Reading the Interface Between a Minibinder and a DUF6398 Domain-Containing Protein

The surface that the binder covers is mostly greasy and aromatic, with tryptophans, tyrosines and phenylalanines lying close together. Charged residues sit around and between them, and one loop exposes backbone that can take part in hydrogen bonds. This surface belongs to the target, a DUF6398 domain-containing protein. The binder is a minibinder of 65 residues built from three helices. Nobody has made or tested any binder described here; the structures and the effects on binding are all computed predictions.

Target sequence: MDKTEIKSREDNIVKMVVNFCNEKIDAEYASLCEKMVRKLGRKRNNPFERGRLEIWAAAVIYTVATMNFLFDKSFEPYLPLSEIHNHFGTSSSTISQKSGQIRSMLKLRRYWCPFLKMVDSVWYVY

Starting binder sequence: MNSLSPEEKAAFARRFIEEYGDRIRRKKPKIRSEEEAKRFIIEILKGVPRKEKRAGLRVIYSMLA

Co-folded model of the target and the binder:
């Protein structure tokens, strides 16, 4: 798969996540999801050569959502997980498995801050 | 959220750390899994007004990292 085709697949994933987030969640989620897709697309071994675009899109949204407690009704905004897997025609188990791959590739345990809704750390603002 | 000034973010963070900081620091070495961390975060944030929970989450993540 050439670089032009891979870039087209990446751009399509961005469109999918931005459209879903703007419609069902908010613009901040759309921005976070786009950032995550673009970061994945910058990997030397680009992951978007393989797999269904819908599963990548759902998994990106899921990954951002779990970090920001989207599925917890006590948080604002709130959206049930079923809205995501129903929209993208997949299952919660498929999304969760793909999300694990995303978290591994992006090393999110150490780099969680870039995908939080507030990017500034309290320790660096003083 | 995106419009918060650096001063507003700092003021919120100082107030949040004053209220919850010791509890977070005591819990950190006892957390053994991501699920355990998420449960603790939800417990802390129960006492936080809904519109402030996202900012509070940011502070907690910074302290747990």
């Amino acid at each position: 798969m050439d670089k032009t085709e891979i870039k087209s697949r990446e751009d399509n994933i961005v469109k999918m996540v931005v459209n879903f987030c703007n419609e069902k969640i908010d613009a901040e989620y759309a921005s976070l999801c786009e950032k995550m897709v673009r970061k994945l697309g910058r990997k030397r071994n680009n992951p978007f050569e393989r797999g269904r675009l819908e599963i990548w899109a759902a998994a990106v949204i899921y990954t951002v959502a779990t970090m920001n407690f989207l599925f917890d009704k006590s948080f604002e905004p709130y959206l049930p997980l079923s809205e995501i897997h129903n929209h993208f025609g997949t299952s919660s188990s498929t999304i969760s498995q793909k999300s694990g791959q995303i978290r591994s590739m992006l090393k999110l345990r150490r780099y969680w801050c870039p995908f939080l809704k507030m990017v500034d750390s309290v320790w660096y603002v003083y | 959220m995106n419009s918060l000034s650096p001063e507003e973010k700092a003021a919120f963070a100082r107030r949040f750390i004053e209220e919850y900081g010791d509890r977070i620091r005591r819990k950190k070495p006892k957390i053994r899994s991501e699920e355990e961390a998420k449960r603790f975060i939800i417990e802390i944030l129960k006492g936080v007004p809904r519109k402030e929970k996202r900012a509070g989450l940011r502070v907690i993540y910074s302290m747990l990292a």

In the starting model, helix 2 of the binder lays K38, I41 and I42 on the target's F69 and L45 on its F75, while E34 forms a salt bridge with the target's R103. On helix 3, the binder's R50 holds the loop around the target's F75, R54 pairs with its D26 and E28, and Y61 reaches its M67 and W112. Each round below changes the working design, meaning the best design so far. Try to answer each question before reading on.

I hope you don't mind my asking, but do the mutations A10S (helix 1) and R58Y (helix 3), made together, reduce how well the binder is predicted to hold the target?
Result: No, the predicted hold becomes firmer, and both mutations join the working design. The binder's A10 touched the target's V125, and S10 has no steady contact. R58 lay on the target's L116, V119 and D120; Y58 instead hydrogen-bonds to E28 and packs against E28, L116 and W123. The binder also shifts in its pose. An aromatic ring probably suits the neighborhood of W123, but the two mutations were not separated.

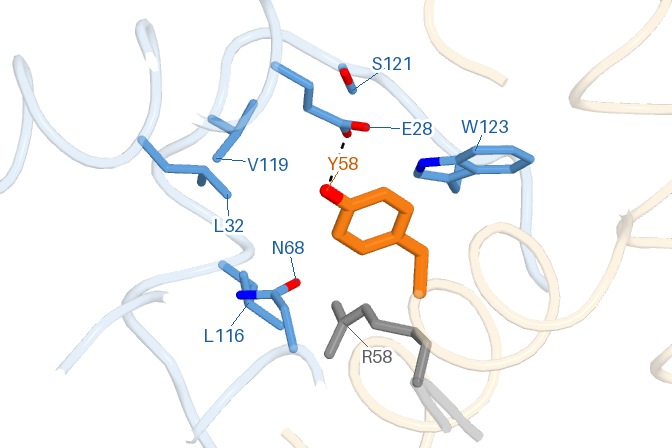
Close-up of R58Y, with the old side chain in gray, the new one in orange and target residues including E28, L116 and W123 in blue. In every panel, a dashed line is a polar contact in that particular model; only those that persist from model to model count as bonds in the text.

Is the variant with A55I and Y61A, both on helix 3, an improvement over the working design for binding the target?
Result: No, it is a predicted step backward, so neither mutation is kept. The binder's A55 sat against the target's W123, while I55 meets V119 instead. Y61 made a hydrogen bond to the backbone of the target's M67 and packed on L116; A61 only grazes W112 and L116. Alanine cannot make that side-chain hydrogen bond, which may explain part of the loss, though A55I could also contribute.

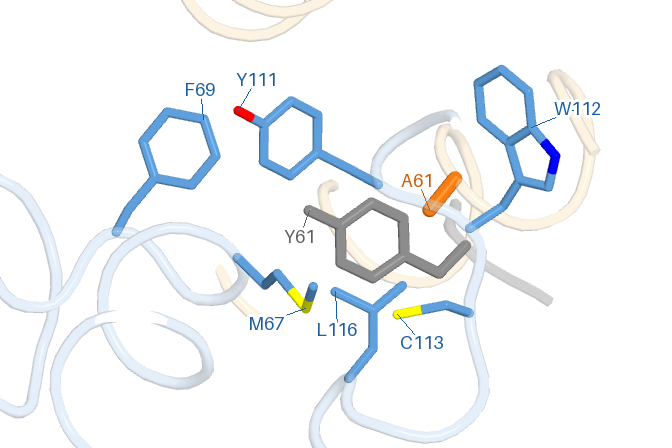
Close-up of Y61A, with the target's M67, W112 and L116 among the residues drawn.

Would the variant with R32L, in a loop, and R50Y, on helix 3, outcompete the working design for the target?
Result: No, it would plausibly lose, and by a wide predicted margin. The working design is unchanged. The binder's R32 had no steady contact to lose. R50 had many: hydrogen bonds to the backbone of the target's K73 and F75, a salt bridge with E76, and packing along S74, F75 and E76. The model of the double mutant is too uncertain to show what replaces them. Tyrosine lacks arginine's positive charge, a likely handicap beside E76.

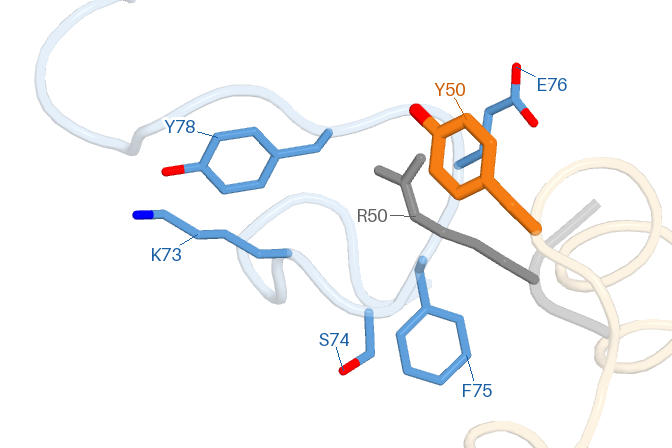
Close-up of R50Y, with the target's K73, S74, F75 and E76 among the residues drawn.

I hope you don't mind my asking, but do R54K and L57F, both on helix 3, reduce how well the binder is predicted to hold the target?
Result: Yes, the predicted hold is greatly reduced, and both mutations are dropped. The binder's R54 paired with the target's D26 and E28 and also packed on E28, Y29 and P77, while L57 lay on N68 and F69. Lysine keeps the positive charge and phenylalanine stays greasy, yet no trustworthy placement emerges. The contacts do not explain why, or which mutation matters more.

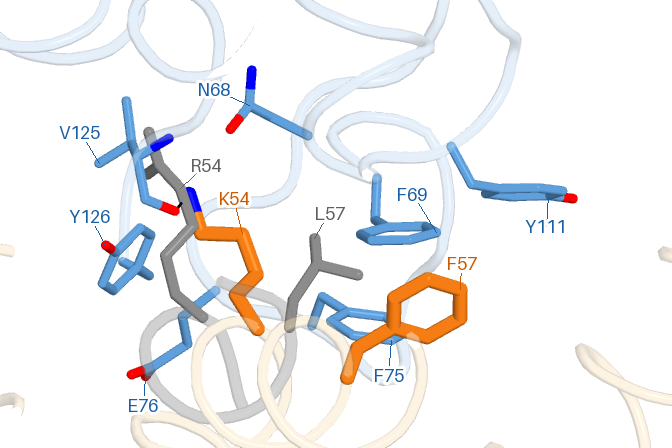
Close-up of R54K and L57F, with the target's N68, F69 and F75 among the residues drawn.

Is the I42L variant, changed on helix 2, an improvement over the working design for binding the target?
Result: Yes, a predicted improvement, and L42 is carried forward. The binder's I42 packed on the target's F69. L42 keeps that contact and adds F75. Both side chains are greasy and equal in size, so the benefit probably comes from leucine's different shape, which here touches both rings.

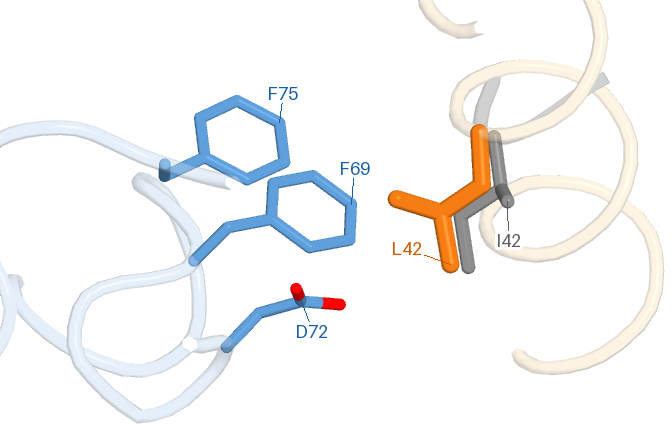
Close-up of I42L, with the target's F69, D72 and F75 drawn.

Would the variant with M1P, at the start of the chain, and K38R, on helix 2, outcompete the working design for the target?
Result: Yes, plausibly it would, according to the prediction, and both mutations are carried forward. The binder's M1 lay on the target's W123, and P1 rests on E28 instead. K38 packed on F69 and Y111; R38 keeps F69, gives up Y111 and gains a hydrogen bond to the backbone of T66. That new bond is a plausible source of the gain, but the pair was tried only together.

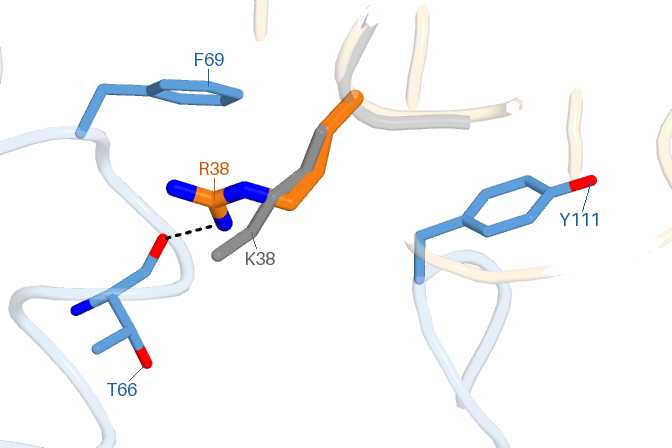
Close-up of K38R, with the target's T66, F69 and Y111 drawn.

I hope you don't mind my asking, but does L45A, on helix 2, reduce how well the binder is predicted to hold the target?
Result: Yes, the predicted hold is greatly reduced, and L45 stays. The binder's residue 45 still touches the target's F75 after the change. The visible losses are nearby: R50 no longer packs on F75, and Y58 loses a hydrogen bond to N68. The harm may therefore come partly from a looser grip by its neighbors.

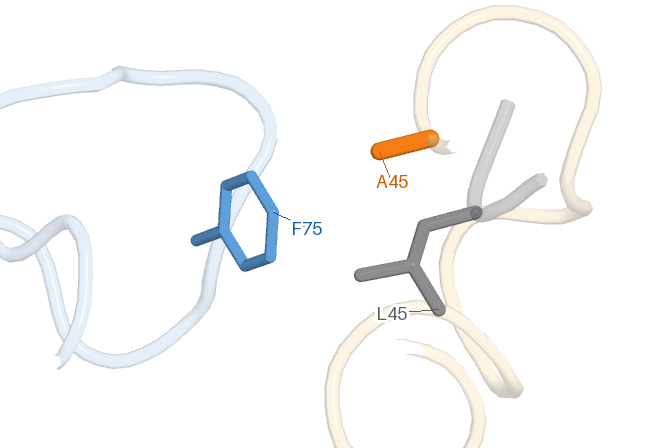
Close-up of L45A, with the target's F75 drawn.

Is the Y61V variant, changed on helix 3, an improvement over the working design for binding the target?
Result: No, it is a predicted step backward, and the working design keeps Y61. The binder's Y61 hydrogen-bonded to the backbone of the target's M67 and packed on M67, Y111 and L116. V61 packs on C113, F115 and L116. It still has greasy company, so the missing hydrogen bond is a likely part of the cost. This round changes position 61 alone.

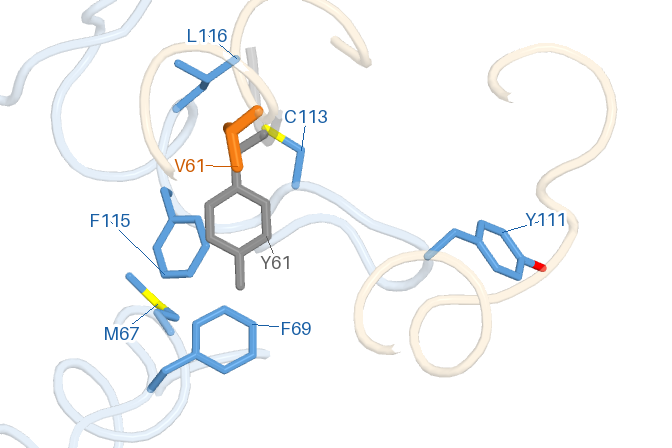
Close-up of Y61V, with the target's M67, Y111, C113 and L116 among the residues drawn.

Would the I31W variant, changed in the loop before helix 2, outcompete the working design for the target?
Result: No, plausibly it would lose, so the predicted ranking leaves I31 in place. The binder's I31 made only a glancing contact with the target's Y111, and W31 settles on nothing steadily. The larger ring finds no partner in the model, but so little contact was at stake that the contacts do not really explain the loss.

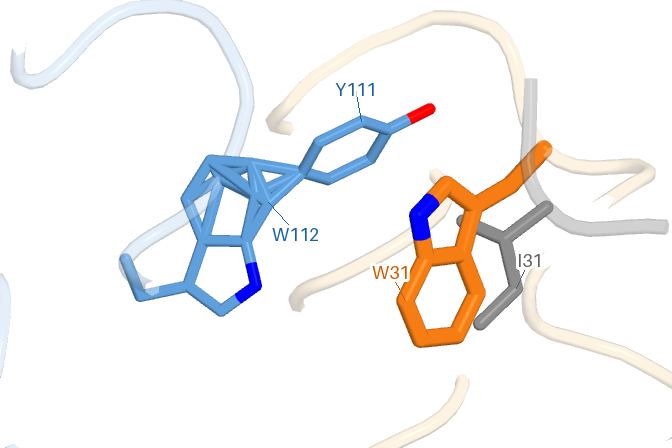
Close-up of I31W, with the target's Y111 and W112 drawn.

I hope you don't mind my asking, but does K9L, on helix 1, reduce how well the binder is predicted to hold the target?
Result: Yes, the predicted hold is reduced, and K9 remains. The binder's K9 formed a salt bridge with the target's D120 while packing on V122 and W123. L9 keeps the packing but, being uncharged, cannot form the salt bridge, which is the likeliest cost. Elsewhere, R54 loses its salt bridge with D26 and Y58 its hydrogen bond to N68.

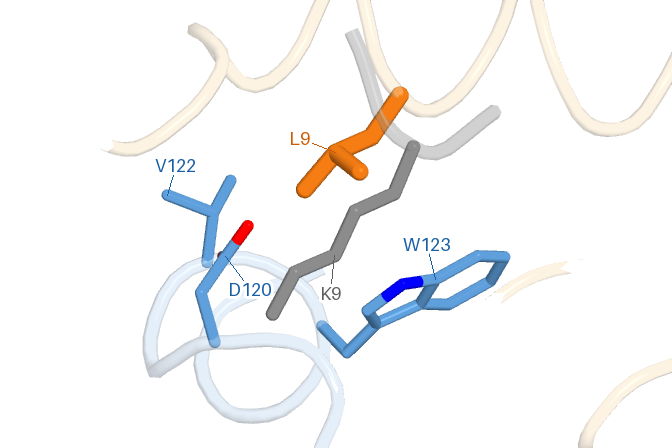
Close-up of K9L, with the old binder laid onto the new pose and the target's D120, V122 and W123 drawn.

Is the K53P variant, changed on helix 3, an improvement over the working design for binding the target?
Result: No, it is a large predicted step backward, and K53 is retained. The binder's K53 packed on the target's F75. With P53, the modelled complex is no longer reliable enough to read contacts from. Proline tends to break helices, and a disturbed helix 3 would put many contacts at risk, so that is the probable reason.

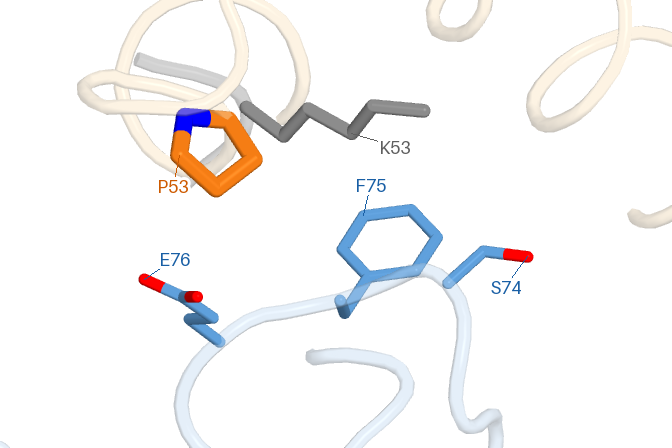
Close-up of K53P, with the target's S74, F75 and E76 drawn.

Would the variant with K9V, on helix 1, and M63Q, on helix 3, outcompete the working design for the target?
Result: No, plausibly it would lose in the predicted comparison, and the working design stands. The binder's K9 again gives up its salt bridge with the target's D120, and V9 merely brushes V122. Residue 63 has no steady contact before or after. The lost charge at position 9 is the likelier cause, although the mutations were made together.

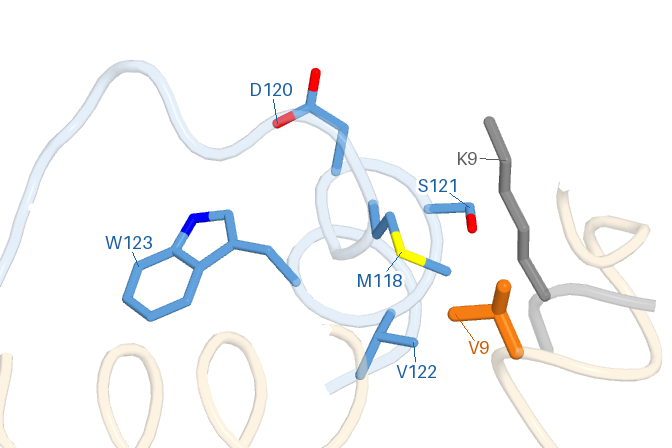
Close-up of K9V, with the target's D120, V122 and W123 among the residues drawn.

I hope you don't mind my asking, but does L64W, near the end of helix 3, reduce how well the binder is predicted to hold the target?
Result: No, the predicted hold is about the same, and the working design keeps L64. Both the binder's L64 and W64 pack on the target's W112, and L57 gains a contact with F75. One greasy side chain has replaced another against the same partner, which fits the even result.

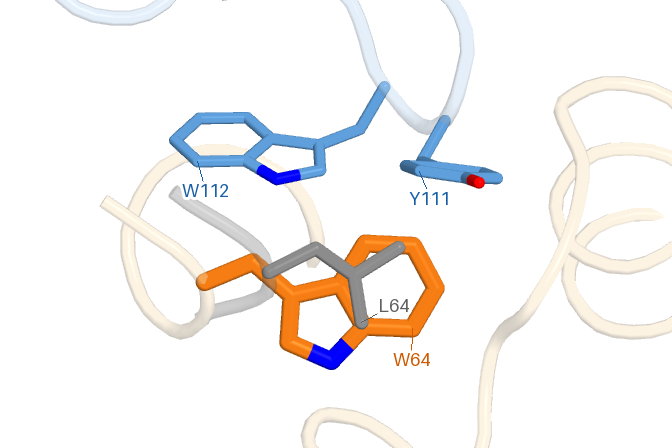
Close-up of L64W, with the target's Y111 and W112 drawn.

Is the variant with R38Q, on helix 2, and K53S, on helix 3, an improvement over the working design for binding the target?
Result: No, it is a large predicted step backward, and both mutations are rejected. The binder's R38 hydrogen-bonded to the backbone of the target's T66 and packed on F69, while K53 packed on F75. Their replacements have no dependable modelled position. Both mutations remove a positive charge and shorten the side chain, but the blame cannot be divided.

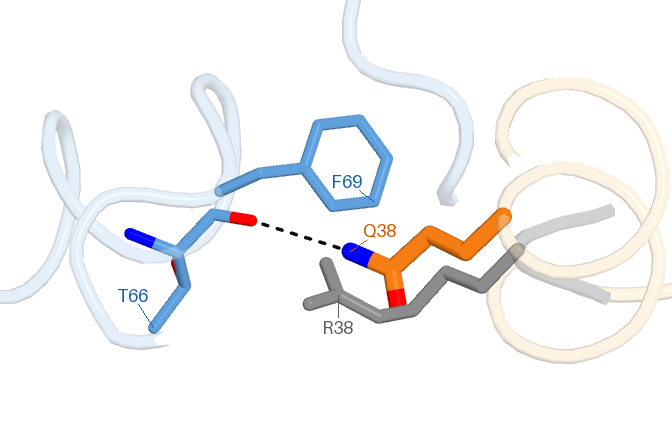
Close-up of R38Q, with the target's T66 and F69 drawn.

Would the L45I variant, changed on helix 2, outcompete the working design for the target?
Result: No, plausibly it would lose, by a wide predicted margin, and L45 stays again. The binder's I45 still packs on the target's F75, but R50 lets go of S74 and F75, and N2 leaves E28. Isoleucine matches leucine in size and greasiness, so bulk alone is not the issue. As with L45A, R50's lost contact with F75 may be part of the reason.

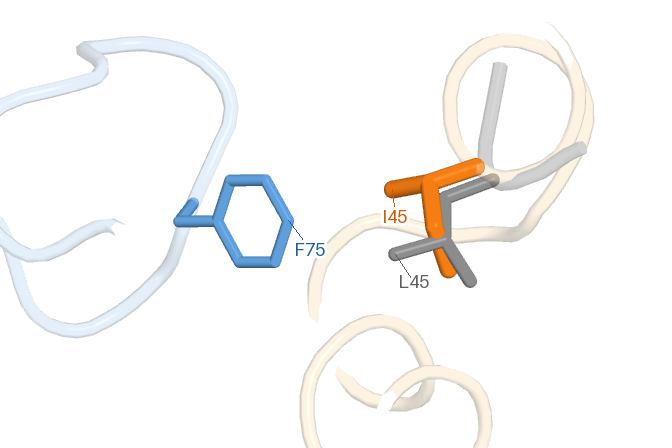
Close-up of L45I, with the target's F75 drawn.

I hope you don't mind my asking, but does S62A, on helix 3, reduce how well the binder is predicted to hold the target?
Result: No, the predicted hold becomes firmer, and A62 enters the working design. The binder's S62 packed on the target's Y124, whereas A62 packs on W123, Y124 and Y126. Losing a polar hydroxyl probably suits this aromatic cluster. R54 exchanges its salt bridge with D26 for packing on N68, and Y58 gains L116.

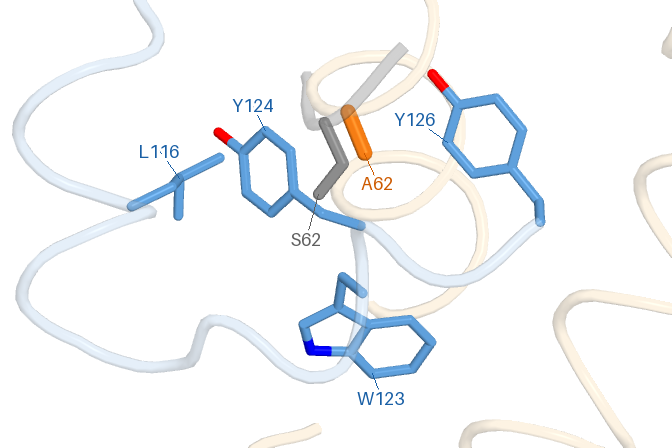
Close-up of S62A, with the target's L116, W123, Y124 and Y126 drawn.

Is the E34K variant, changed on helix 2, an improvement over the working design for binding the target?
Result: No, it is a large predicted step backward, and E34 is kept. The binder's E34 formed a salt bridge with the target's R103 and packed on W112. K34 packs on Y111 and brings a positive charge close to R103. Repulsion in place of attraction is the likely cause. R38 also loses its hydrogen bond to the backbone of T66.

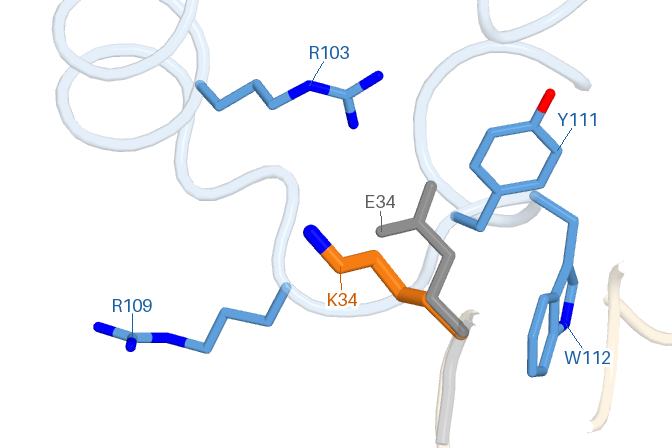
Close-up of E34K, with the target's R103, R109, Y111 and W112 drawn.

Would the R50Q variant, changed on helix 3, outcompete the working design for the target?
Result: No, plausibly it would lose heavily, as predicted, and R50 remains. The binder's R50 hydrogen-bonded to the backbone of the target's K73 and F75 and packed on S74, F75 and E76. Q50 keeps only one hydrogen bond, to the backbone of S74, and the whole pose shifts. Like tyrosine, glutamine lacks the positive charge that suits a site beside E76.

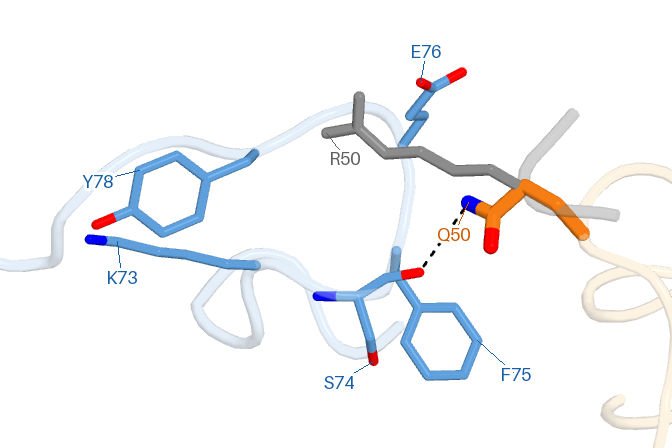
Close-up of R50Q, with the target's K73, S74, F75 and E76 among the residues drawn.

The best design overall is the one reached with S62A. It carries M1P, K38R, I42L, A10S, R58Y and S62A, and is predicted to bind far better than the start.

Final binder sequence: PNSLSPEEKSAFARRFIEEYGDRIRRKKPKIRSEEEARRFILEILKGVPRKEKRAGLYVIYAMLA

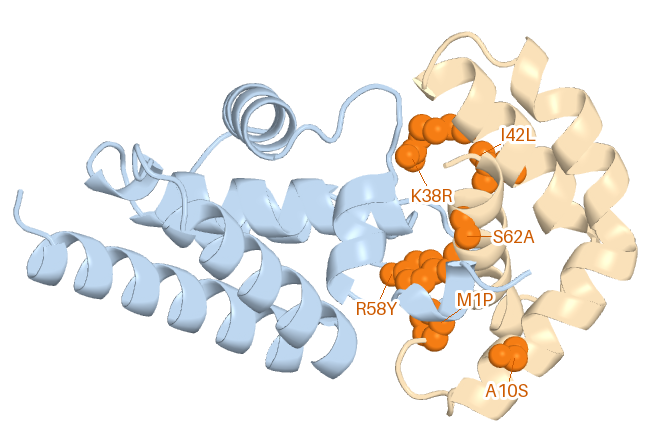
The whole final complex, with the target in pale blue, the binder in pale orange and the side chains that differ from the start as orange spheres.

What does this target want from a binder? Around its F69 and F75, the predictions favor leucine at binder positions 42 and 45; at 45, even isoleucine costs a great deal. Beside the loop from K73 to E76, they favor arginine at position 50, which combines positive charge, hydrogen bonds to backbone and packing. Charges should oppose the target's: glutamate at 34 for R103, and lysine at 9 for D120. Position 61 favors tyrosine, which reaches the backbone of M67 as well as greasy neighbors. Small, nonpolar alanine at 62 suits the cluster of W123, Y124 and Y126.

Some lessons are less certain. Tyrosine at 58 and arginine at 38 arrived in improved designs, but each came with another mutation. Keeping R54 and L57 looks prudent, though they were only changed together. The predictions advise against proline at 53 within helix 3, against a positive charge facing R103, and against trading K9 or R50 for uncharged residues. They also suggest that extra bulk earns little by itself: tryptophan at 64 changes almost nothing, and at 31 it does harm.